Scientist: How does a helical minibinder grip a surface of strands, loops and helix where polar side chains and backbone groups lie among tyrosines? Burying such groups costs them their water, so they need new partners. That is the problem on the tail terminator from Mobiluncus.

The target sequence is: MSDYPILEPVFIAFLQEKFPDVKIMLAPDEYTMGGGRFAGLTCRMLPVQGTSGFQATLDVDVFDIDRTRLMETAYEMIRLLYVGQNEGRFPHVSYLEVSSLPTLVRNPTPTQATRVASFAVDIAGHYRGA

The starting binder is: DLDDFYHDLLKELRKHLRKNGISDQIASKILKKFHKFFMFLQQFLKKKKDDDDDDDDDDDDDKDYEEKPKSALHRFFLILLKLV

Co-folded model of the target and the binder:
Amino acid sequence: MSDYPILEPVFIAFLQEKFPDVKIMLAPDEYTMGGGRFAGLTCRMLPVQGTSGFQATLDVDVFDIDRTRLMETAYEMIRLLYVGQNEGRFPHVSYLEVSSLPTLVRNPTPTQATRVASFAVDIAGHYRGA
Amino acid sequence: DLDDFYHDLLKELRKHLRKNGISDQIASKILKKFHKFFMFLQQFLKKKKDDDDDDDDDDDDDKDYEEKPKSALHRFFLILLKLV
Repeated sequence: MSDYPILEPVFIAFLQEKFPDVKIMLAPDEYTMGGGRFAGLTCRMLPVQGTSGFQATLDVDVFDIDRTRLMETAYEMIRLLYVGQNEGRFPHVSYLEVSSLPTLVRNPTPTQATRVASFAVDIAGHYRGA
Repeated sequence: DLDDFYHDLLKELRKHLRKNGISDQIASKILKKFHKFFMFLQQFLKKKKDDDDDDDDDDDDDKDYEEKPKSALHRFFLILLKLV
């Protein structure tokens, strides 16, 4: 019997391997702004009716005090996600495609040094063996 | 099993795209088309089985042979390879 894969751990492990200086984690309900480098991931999945397929969206929020490094990190994450997908590093995933390029989030708290950039990736895949 | 064939074909397609130096973004667009075709094929085959069940109580073993439409998958795979 096929089960939907749990995608977040796979992407977290992959990005953590590639960015050892950035803490890669599941997006919490609230972020603790400690001044370090980190990223939160959320993955929303929907089945494709009548198939063994699924669609998903991976939302990534990247945090850093250095604005330039923040944007470079976000774009590099996208590049490496494409490389990883095309190397078959993500089980059950057929393809991924960036749907929102990194965008700096307006800082609603001017005294806060940490900046945030967000990007999104569309994902599709299917279960193995049913 | 169709899912196993899809996984094997996807693996070989990725290998072929990398061997020919296809950019990662273009490779993902090609994989997207392959994925959509596979989803369509699953829906088509499911509808064909439902129609056969509604038609009669037929018990022939030819049904097993016809449940592997590998010519359609191979034709689509060959089209994708020609793009590379």

Colleague: All structures and binding effects here are computed, not measured. The binder's first helix lies against target Ser94, His126 and Arg128, while its second runs from target Tyr82 across Tyr95 to the loop around Thr51.

Scientist: The starting binder is our working design. Its Tyr6 hydrogen-bonds to target Ser94 and rests against target His126, and its Leu10 touches the same serine. Does the Tyr6→Arg/Leu10→Ile variant retain, exceed or fall short of its binding?

Colleague: It is predicted to fall short, with no reliable bound arrangement. Losing the aromatic ring or adding a β-branched residue to the helix could each be responsible.

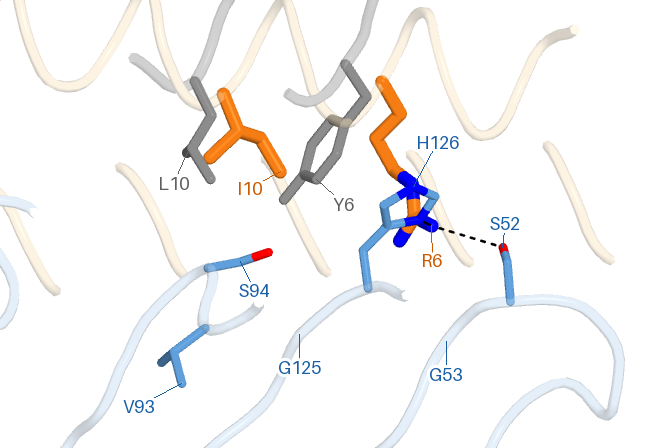
Tyr6→Arg/Leu10→Ile near target Ser94 and His126, with old side chains gray, new ones orange and target residues blue. In every panel, a dashed line is a polar contact in that particular model; the discussion ignores those that don't recur across predictions.

Scientist: Binder His7 lies against target Arg128, and binder Leu31 grazes target Gln85, Asn86, Ser94 and Tyr95. Could His7→Glu/Leu31→Val give a tighter hold?

Colleague: No, the predicted hold stays similar, so neither is kept. Glu7 hydrogen-bonds to target His126 and Val31 meets target Tyr95, but contacts with target Glu87 and Gly88 disappear, perhaps offsetting those gains.

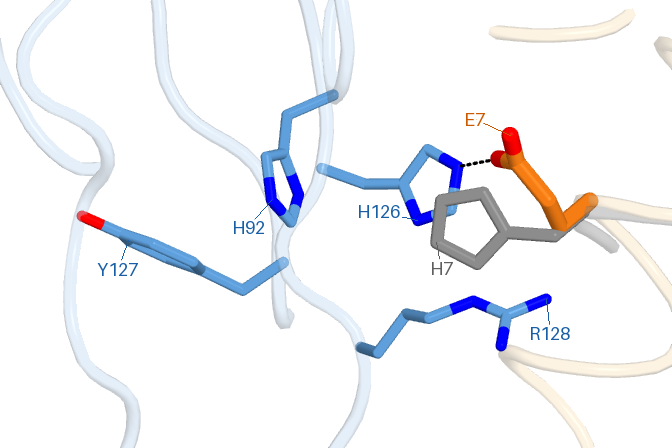
His7→Glu beside target His126 and Arg128.

Scientist: Consider Leu10→His/Ser28→Gln. Leu10 touches target Ser94, while Ser28 contacts target Tyr82 and hydrogen-bonds to the backbone of target Leu96. Does the pair raise, lower or preserve binding?

Colleague: It raises predicted binding, and this becomes the working design. His10 adds a hydrogen bond to the target's Ser94 backbone. Gln28 keeps the serine's contacts, reaches target Gln85 and Tyr95, and hydrogen-bonds to target Asn86. Binder Arg14 also trades its bonds to the target backbone at Gln85, Val93 and Ser94 for one at Asn86. Polar groups with enough reach seem to suit this patch, though neither mutation can be credited alone.

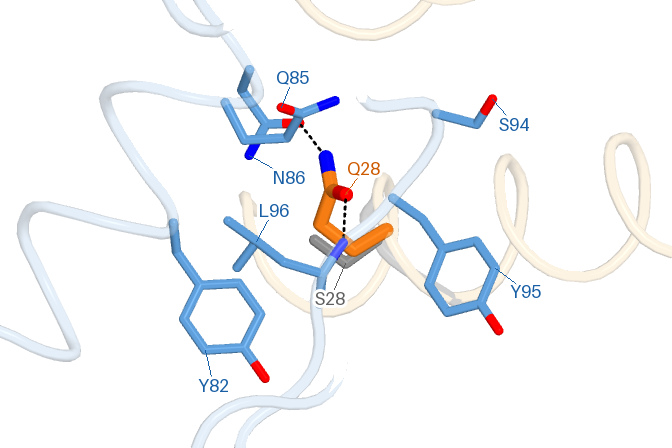
Ser28→Gln among target Tyr82, Asn86, Tyr95 and Leu96.

Scientist: Binder Met39 sits against target Thr51 and Gly53. How would binding shift with Met39→Gln?

Colleague: It is predicted to weaken sharply, leaving no dependable pose. Glutamine is similar in length, so the likely trouble is a polar amide where nonpolar packing is preferred.

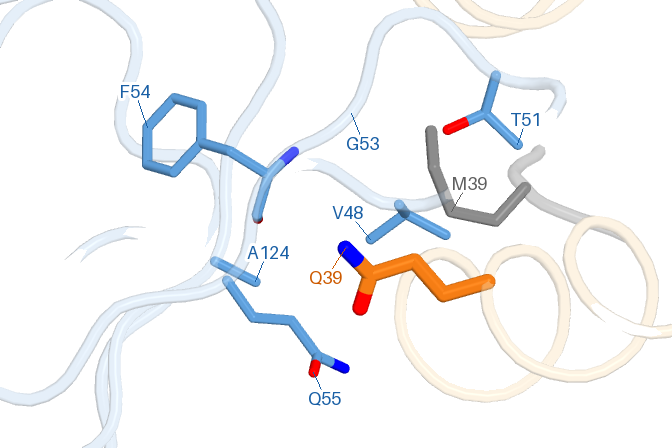
Met39→Gln laid onto the earlier design's pose, near target Val48, Thr51 and Gly53.

Scientist: Binder Leu31 now brushes target Asn86, Ser94 and Tyr95. If we introduce Leu31→Val alone, should we expect improvement?

Colleague: No, expect a steep decline, with the binder's placement uncertain. The same mutation is tolerated alongside His7→Glu in the starting binder, so its effect seems to depend on context. Those faint contacts don't explain why.

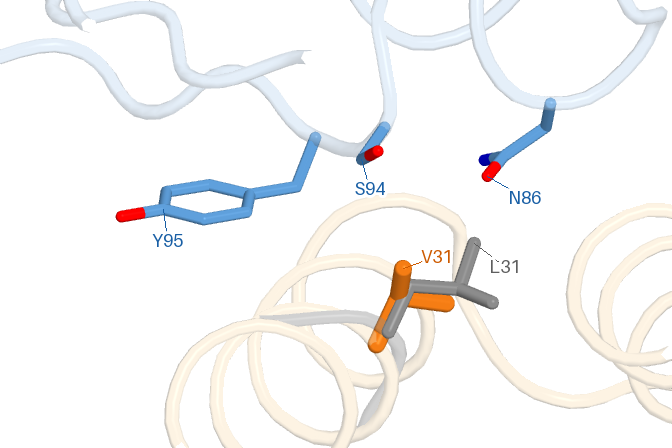
Leu31→Val beside target Asn86, Ser94 and Tyr95.

Scientist: Leu2, early in the binder's first helix, has no lasting target contact. Does Leu2→Phe match, exceed or fall short of the working design?

Colleague: It matches it in predicted binding and is not kept. The ring finds no steady partner either, and binder Met39 loses touch with target Gly53 at no apparent cost.

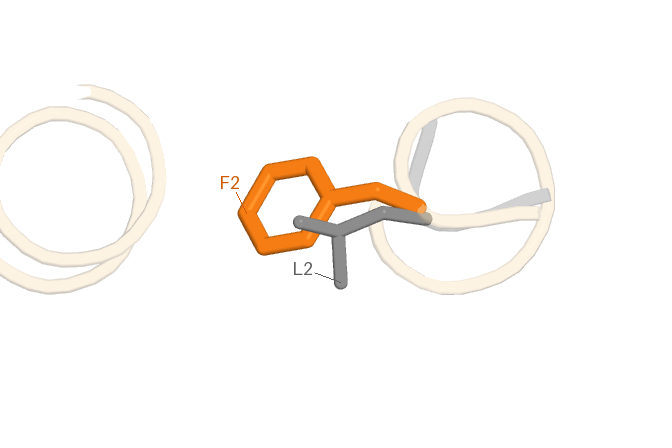
Leu2→Phe, with no target residue near enough to draw.

Scientist: Gln25, in the binder's second helix, leans on target Tyr82. Could Gln25→Glu tighten the hold?

Colleague: No, the modelled hold stays similar, and glutamine remains. Glutamate only skims that ring, suggesting the contact contributes little.

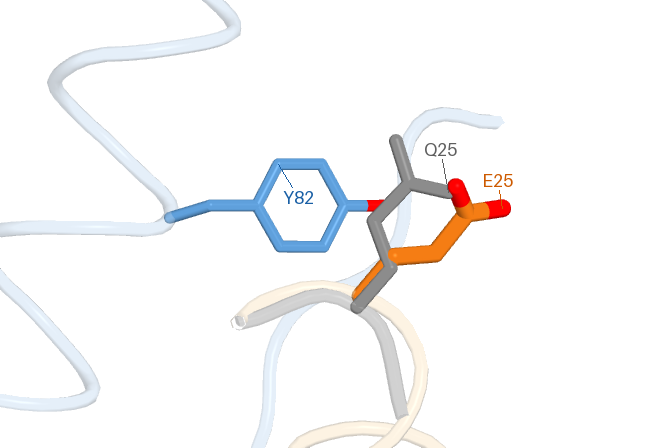
Gln25→Glu next to target Tyr82.

Scientist: Consider Lys46→His, farther along that helix, where lysine rests on target Gly50. Does it raise, lower or preserve binding?

Colleague: It preserves predicted binding and is not adopted. Histidine hardly reaches the glycine, so this contact is probably peripheral.

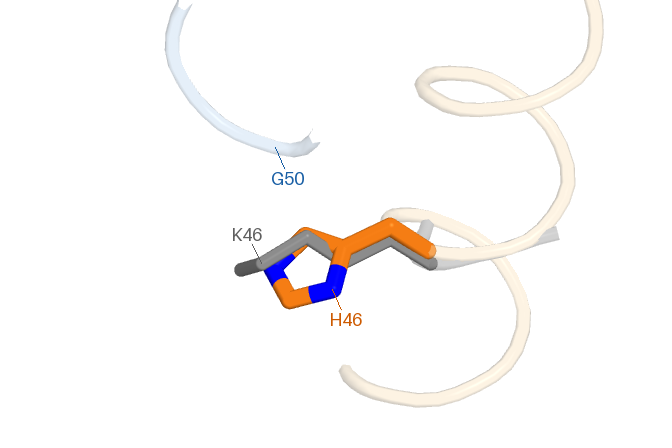
Lys46→His next to target Gly50.

Scientist: Binder Asp24 touches target Tyr82, Val83 and Asn86, hydrogen-bonding to the last through both side chain and backbone. Binder His35 hydrogen-bonds to target Ser94 and nestles against target Tyr95, Ala124 and Gly125. How would binding shift with Asp24→Thr/His35→Phe?

Colleague: It would weaken greatly in the prediction, with no trustworthy pose. Phenylalanine cannot make histidine's hydrogen bond, and threonine lacks aspartate's carboxylate. Either loss might account for it.

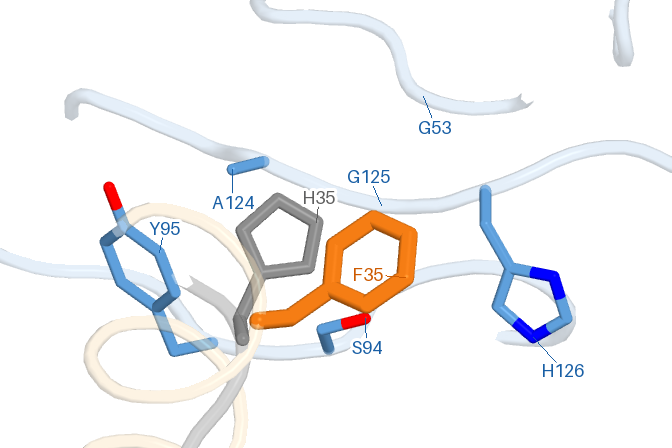
His35→Phe laid onto the earlier design's pose, near target Ser94, Tyr95, Ala124 and Gly125.

Scientist: Binder Gln28 hydrogen-bonds to target Asn86 and Leu96, while binder Lys32 lies along target Tyr95 and forms a salt bridge with target Glu97. Should we expect Gln28→Met/Lys32→Tyr to improve things?

Colleague: No, expect a large decline, and no clear docking position. Methionine lacks the amide and tyrosine lacks the charge, which plausibly leaves polar target groups unpaired, but their effects can't be separated.

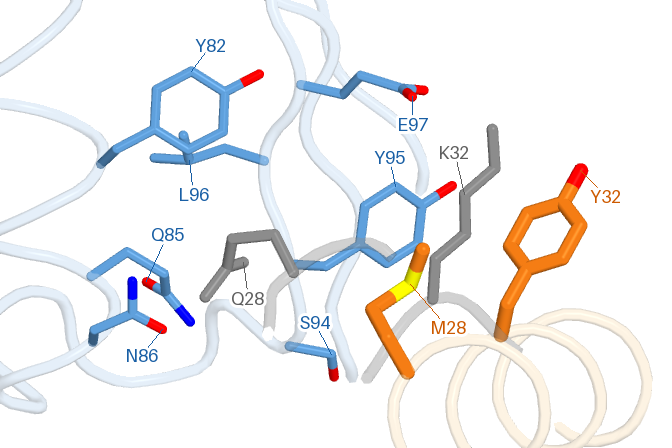
Gln28→Met/Lys32→Tyr laid onto the earlier design's pose, near target Asn86, Tyr95, Leu96 and Glu97.

Scientist: Binder Arg18 contacts target Glu87, and binder Gln25 contacts target Tyr82. Does Arg18→Leu/Gln25→Ile retain, exceed or fall short of the working design's binding?

Colleague: It is predicted to retain it, and the working design stands. Leu18 just grazes target Asn86, while Ile25 still meets the tyrosine. Neither position appears to need a polar side chain.

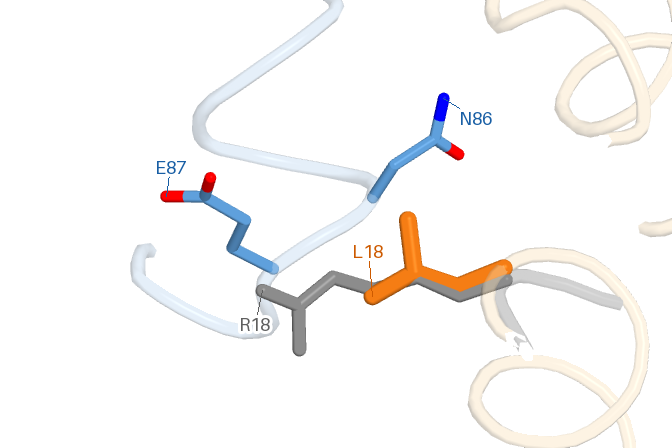
Arg18→Leu near target Asn86 and Glu87.

Scientist: Back to binder Leu31 and its light contact with target Asn86, Ser94 and Tyr95. Could Leu31→Pro give a tighter hold?

Colleague: No, the predicted hold is far looser, without a credible pose. Proline lacks the backbone NH that a helix relies on, so it probably distorts the second helix in the middle of the interface.

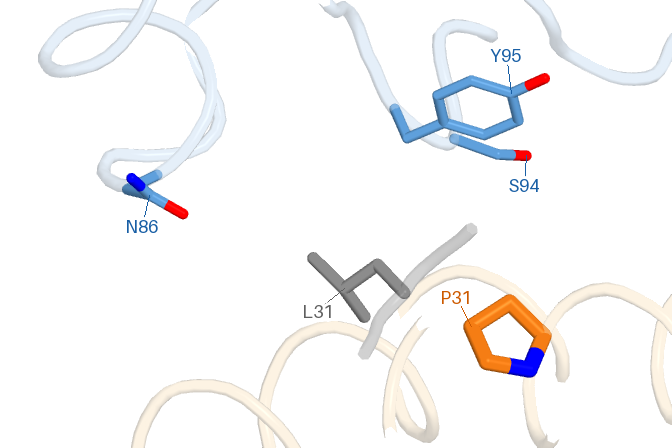
Leu31→Pro laid onto the earlier design's pose, beside target Asn86, Ser94 and Tyr95.

Scientist: Consider Gln28→Ser/Gln43→Leu. Gln28 spans target Tyr82, Gln85, Asn86, Tyr95 and Leu96. Gln43 touches target Thr51 and hydrogen-bonds to the target's Gln49 backbone. Does binding rise, fall or hold?

Colleague: Computed binding falls. Ser28 keeps only target Tyr82 and Leu96, and Leu43 lies against target Gly50 and Thr51 without the backbone bond. Both positions give up hydrogen bonding, so either or both may be responsible.

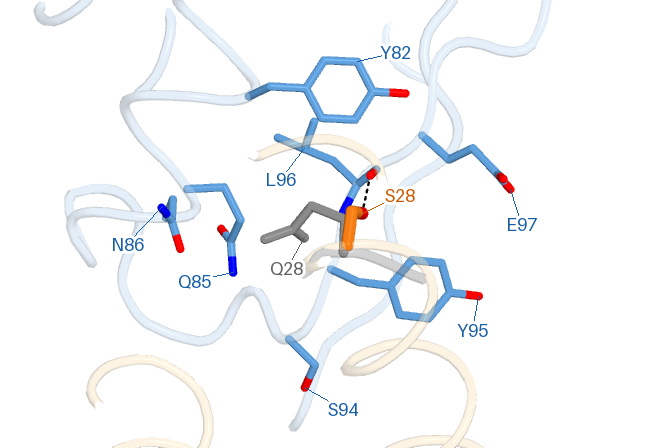
Gln28→Ser among target Tyr82, Asn86, Tyr95 and Leu96.

Scientist: Binder Ala27 is just within reach of target Asn86. How would binding shift with Ala27→Glu?

Colleague: It is expected to weaken severely, and no reliable complex emerges. A larger, charged side chain may crowd the spot where binder Asp24 and Gln28 engage that asparagine, or repel the aspartate.

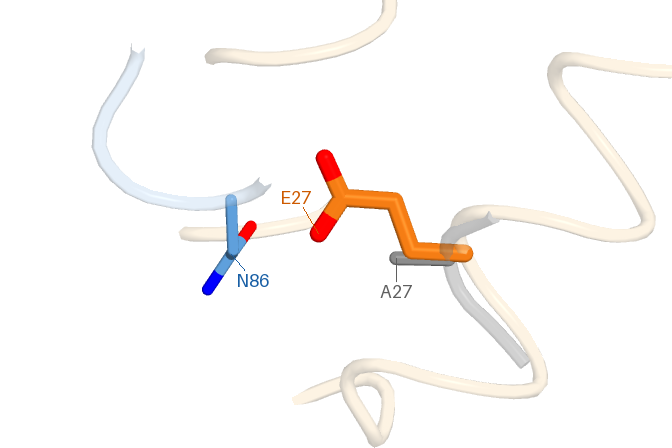
Ala27→Glu beside target Asn86.

Scientist: Binder Gln42 touches target Thr51 and hydrogen-bonds to both backbone and side chain of target Ser52. If we introduce Gln42→Ala, should we expect improvement?

Colleague: No, expect a decline. Alanine makes no steady contact. Binder Asp3 and Gln43 also lose their bonds to target Ser52 and Gln49, respectively, and binder Met39 shifts from target Thr51 to His126. The glutamine seems to help seat this whole loop.

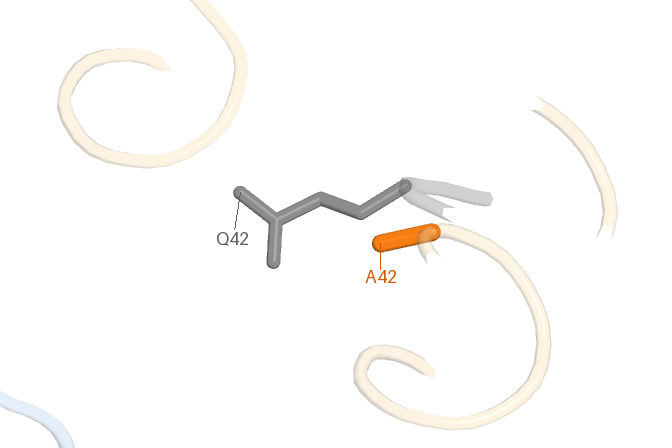
Gln42→Ala with the old binder laid onto the new pose and no target residue near enough to draw.

Scientist: In the working design, binder His7 rests against target His126. Does His7→Met retain, exceed or fall short of that design's binding?

Colleague: It is predicted to exceed it by a wide margin, and becomes the working design. Met7 lies against both His126 and Arg128 of the target. Its flexible, nonpolar chain may fit along the histidine ring and arginine's hydrocarbon stem better than histidine or glutamate does.

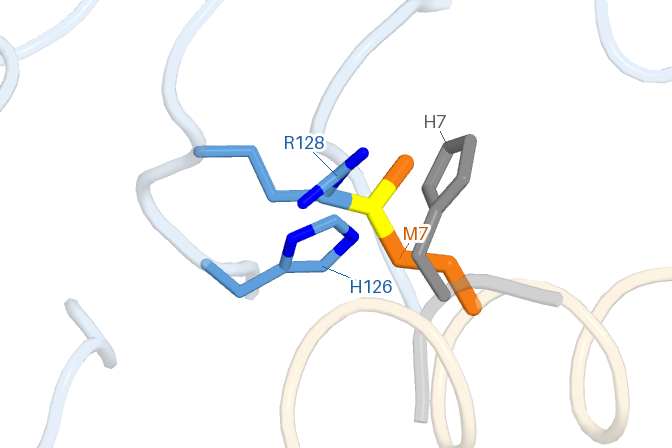
His7→Met beside target His126 and Arg128.

Scientist: Binder Arg18 now touches target Asn86 and Glu87, while Asp62, in the binder's third helix, has no stable target contact. Could Arg18→Lys/Asp62→Val tighten the hold?

Colleague: No, the modelled hold stays similar, so neither is kept. Lys18 only brushes the same residues and Val62 finds no lasting partner, consistent with both positions mattering little.

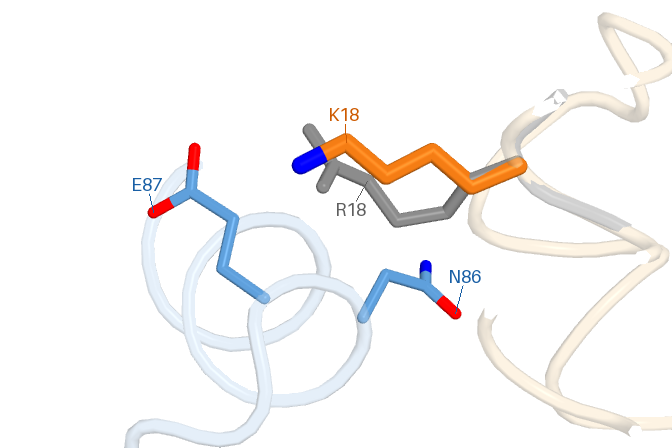
Arg18→Lys near target Asn86 and Glu87.

Scientist: Which design comes out best overall?

Colleague: The one carrying His7→Met/Leu10→His/Ser28→Gln. It is predicted to bind far better than the start, with a confidently modelled interface.

Its sequence is: DLDDFYMDLHKELRKHLRKNGISDQIAQKILKKFHKFFMFLQQFLKKKKDDDDDDDDDDDDDKDYEEKPKSALHRFFLILLKLV

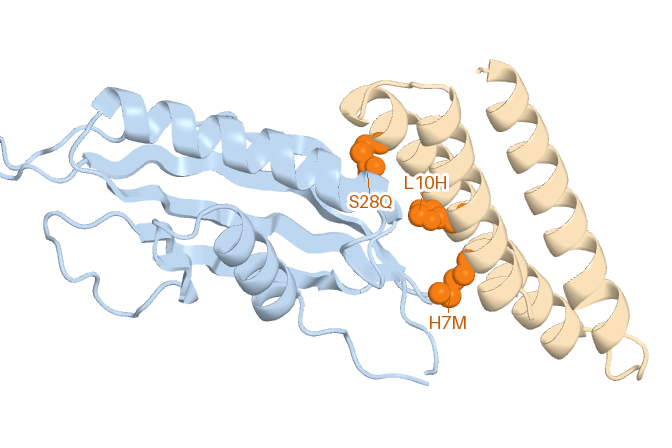
The final complex, with the target pale blue, the binder pale orange and side chains that differ from the start as orange spheres.

Scientist: So what does this target want from a binder?

Colleague: The predictions favor flexible, nonpolar side chains at two places: binder Met7 against target His126 and Arg128, and binder Met39 against target Val48, Thr51 and Gly53. Elsewhere they favor polar groups that reach their partners. Binder Gln42 engages target Ser52, and binder His10 and Gln28, supported as a pair, engage target Ser94, Asn86 and Leu96.

They also favor keeping the binder's aromatic Tyr6, its hydrogen-bonding Asp24, His35 and Gln43, and its positive Lys32 opposite target Glu97, although that evidence comes from paired mutations. Binder positions 2, 18, 25, 46 and 62 tolerate the changes tried. The things to avoid are a polar amide at binder position 39, a bulky acid at 27, proline at 31, and stripping hydrogen-bonding groups from the second helix. Leucine is the safer choice at 31, where even valine can be costly despite how lightly that position touches the target.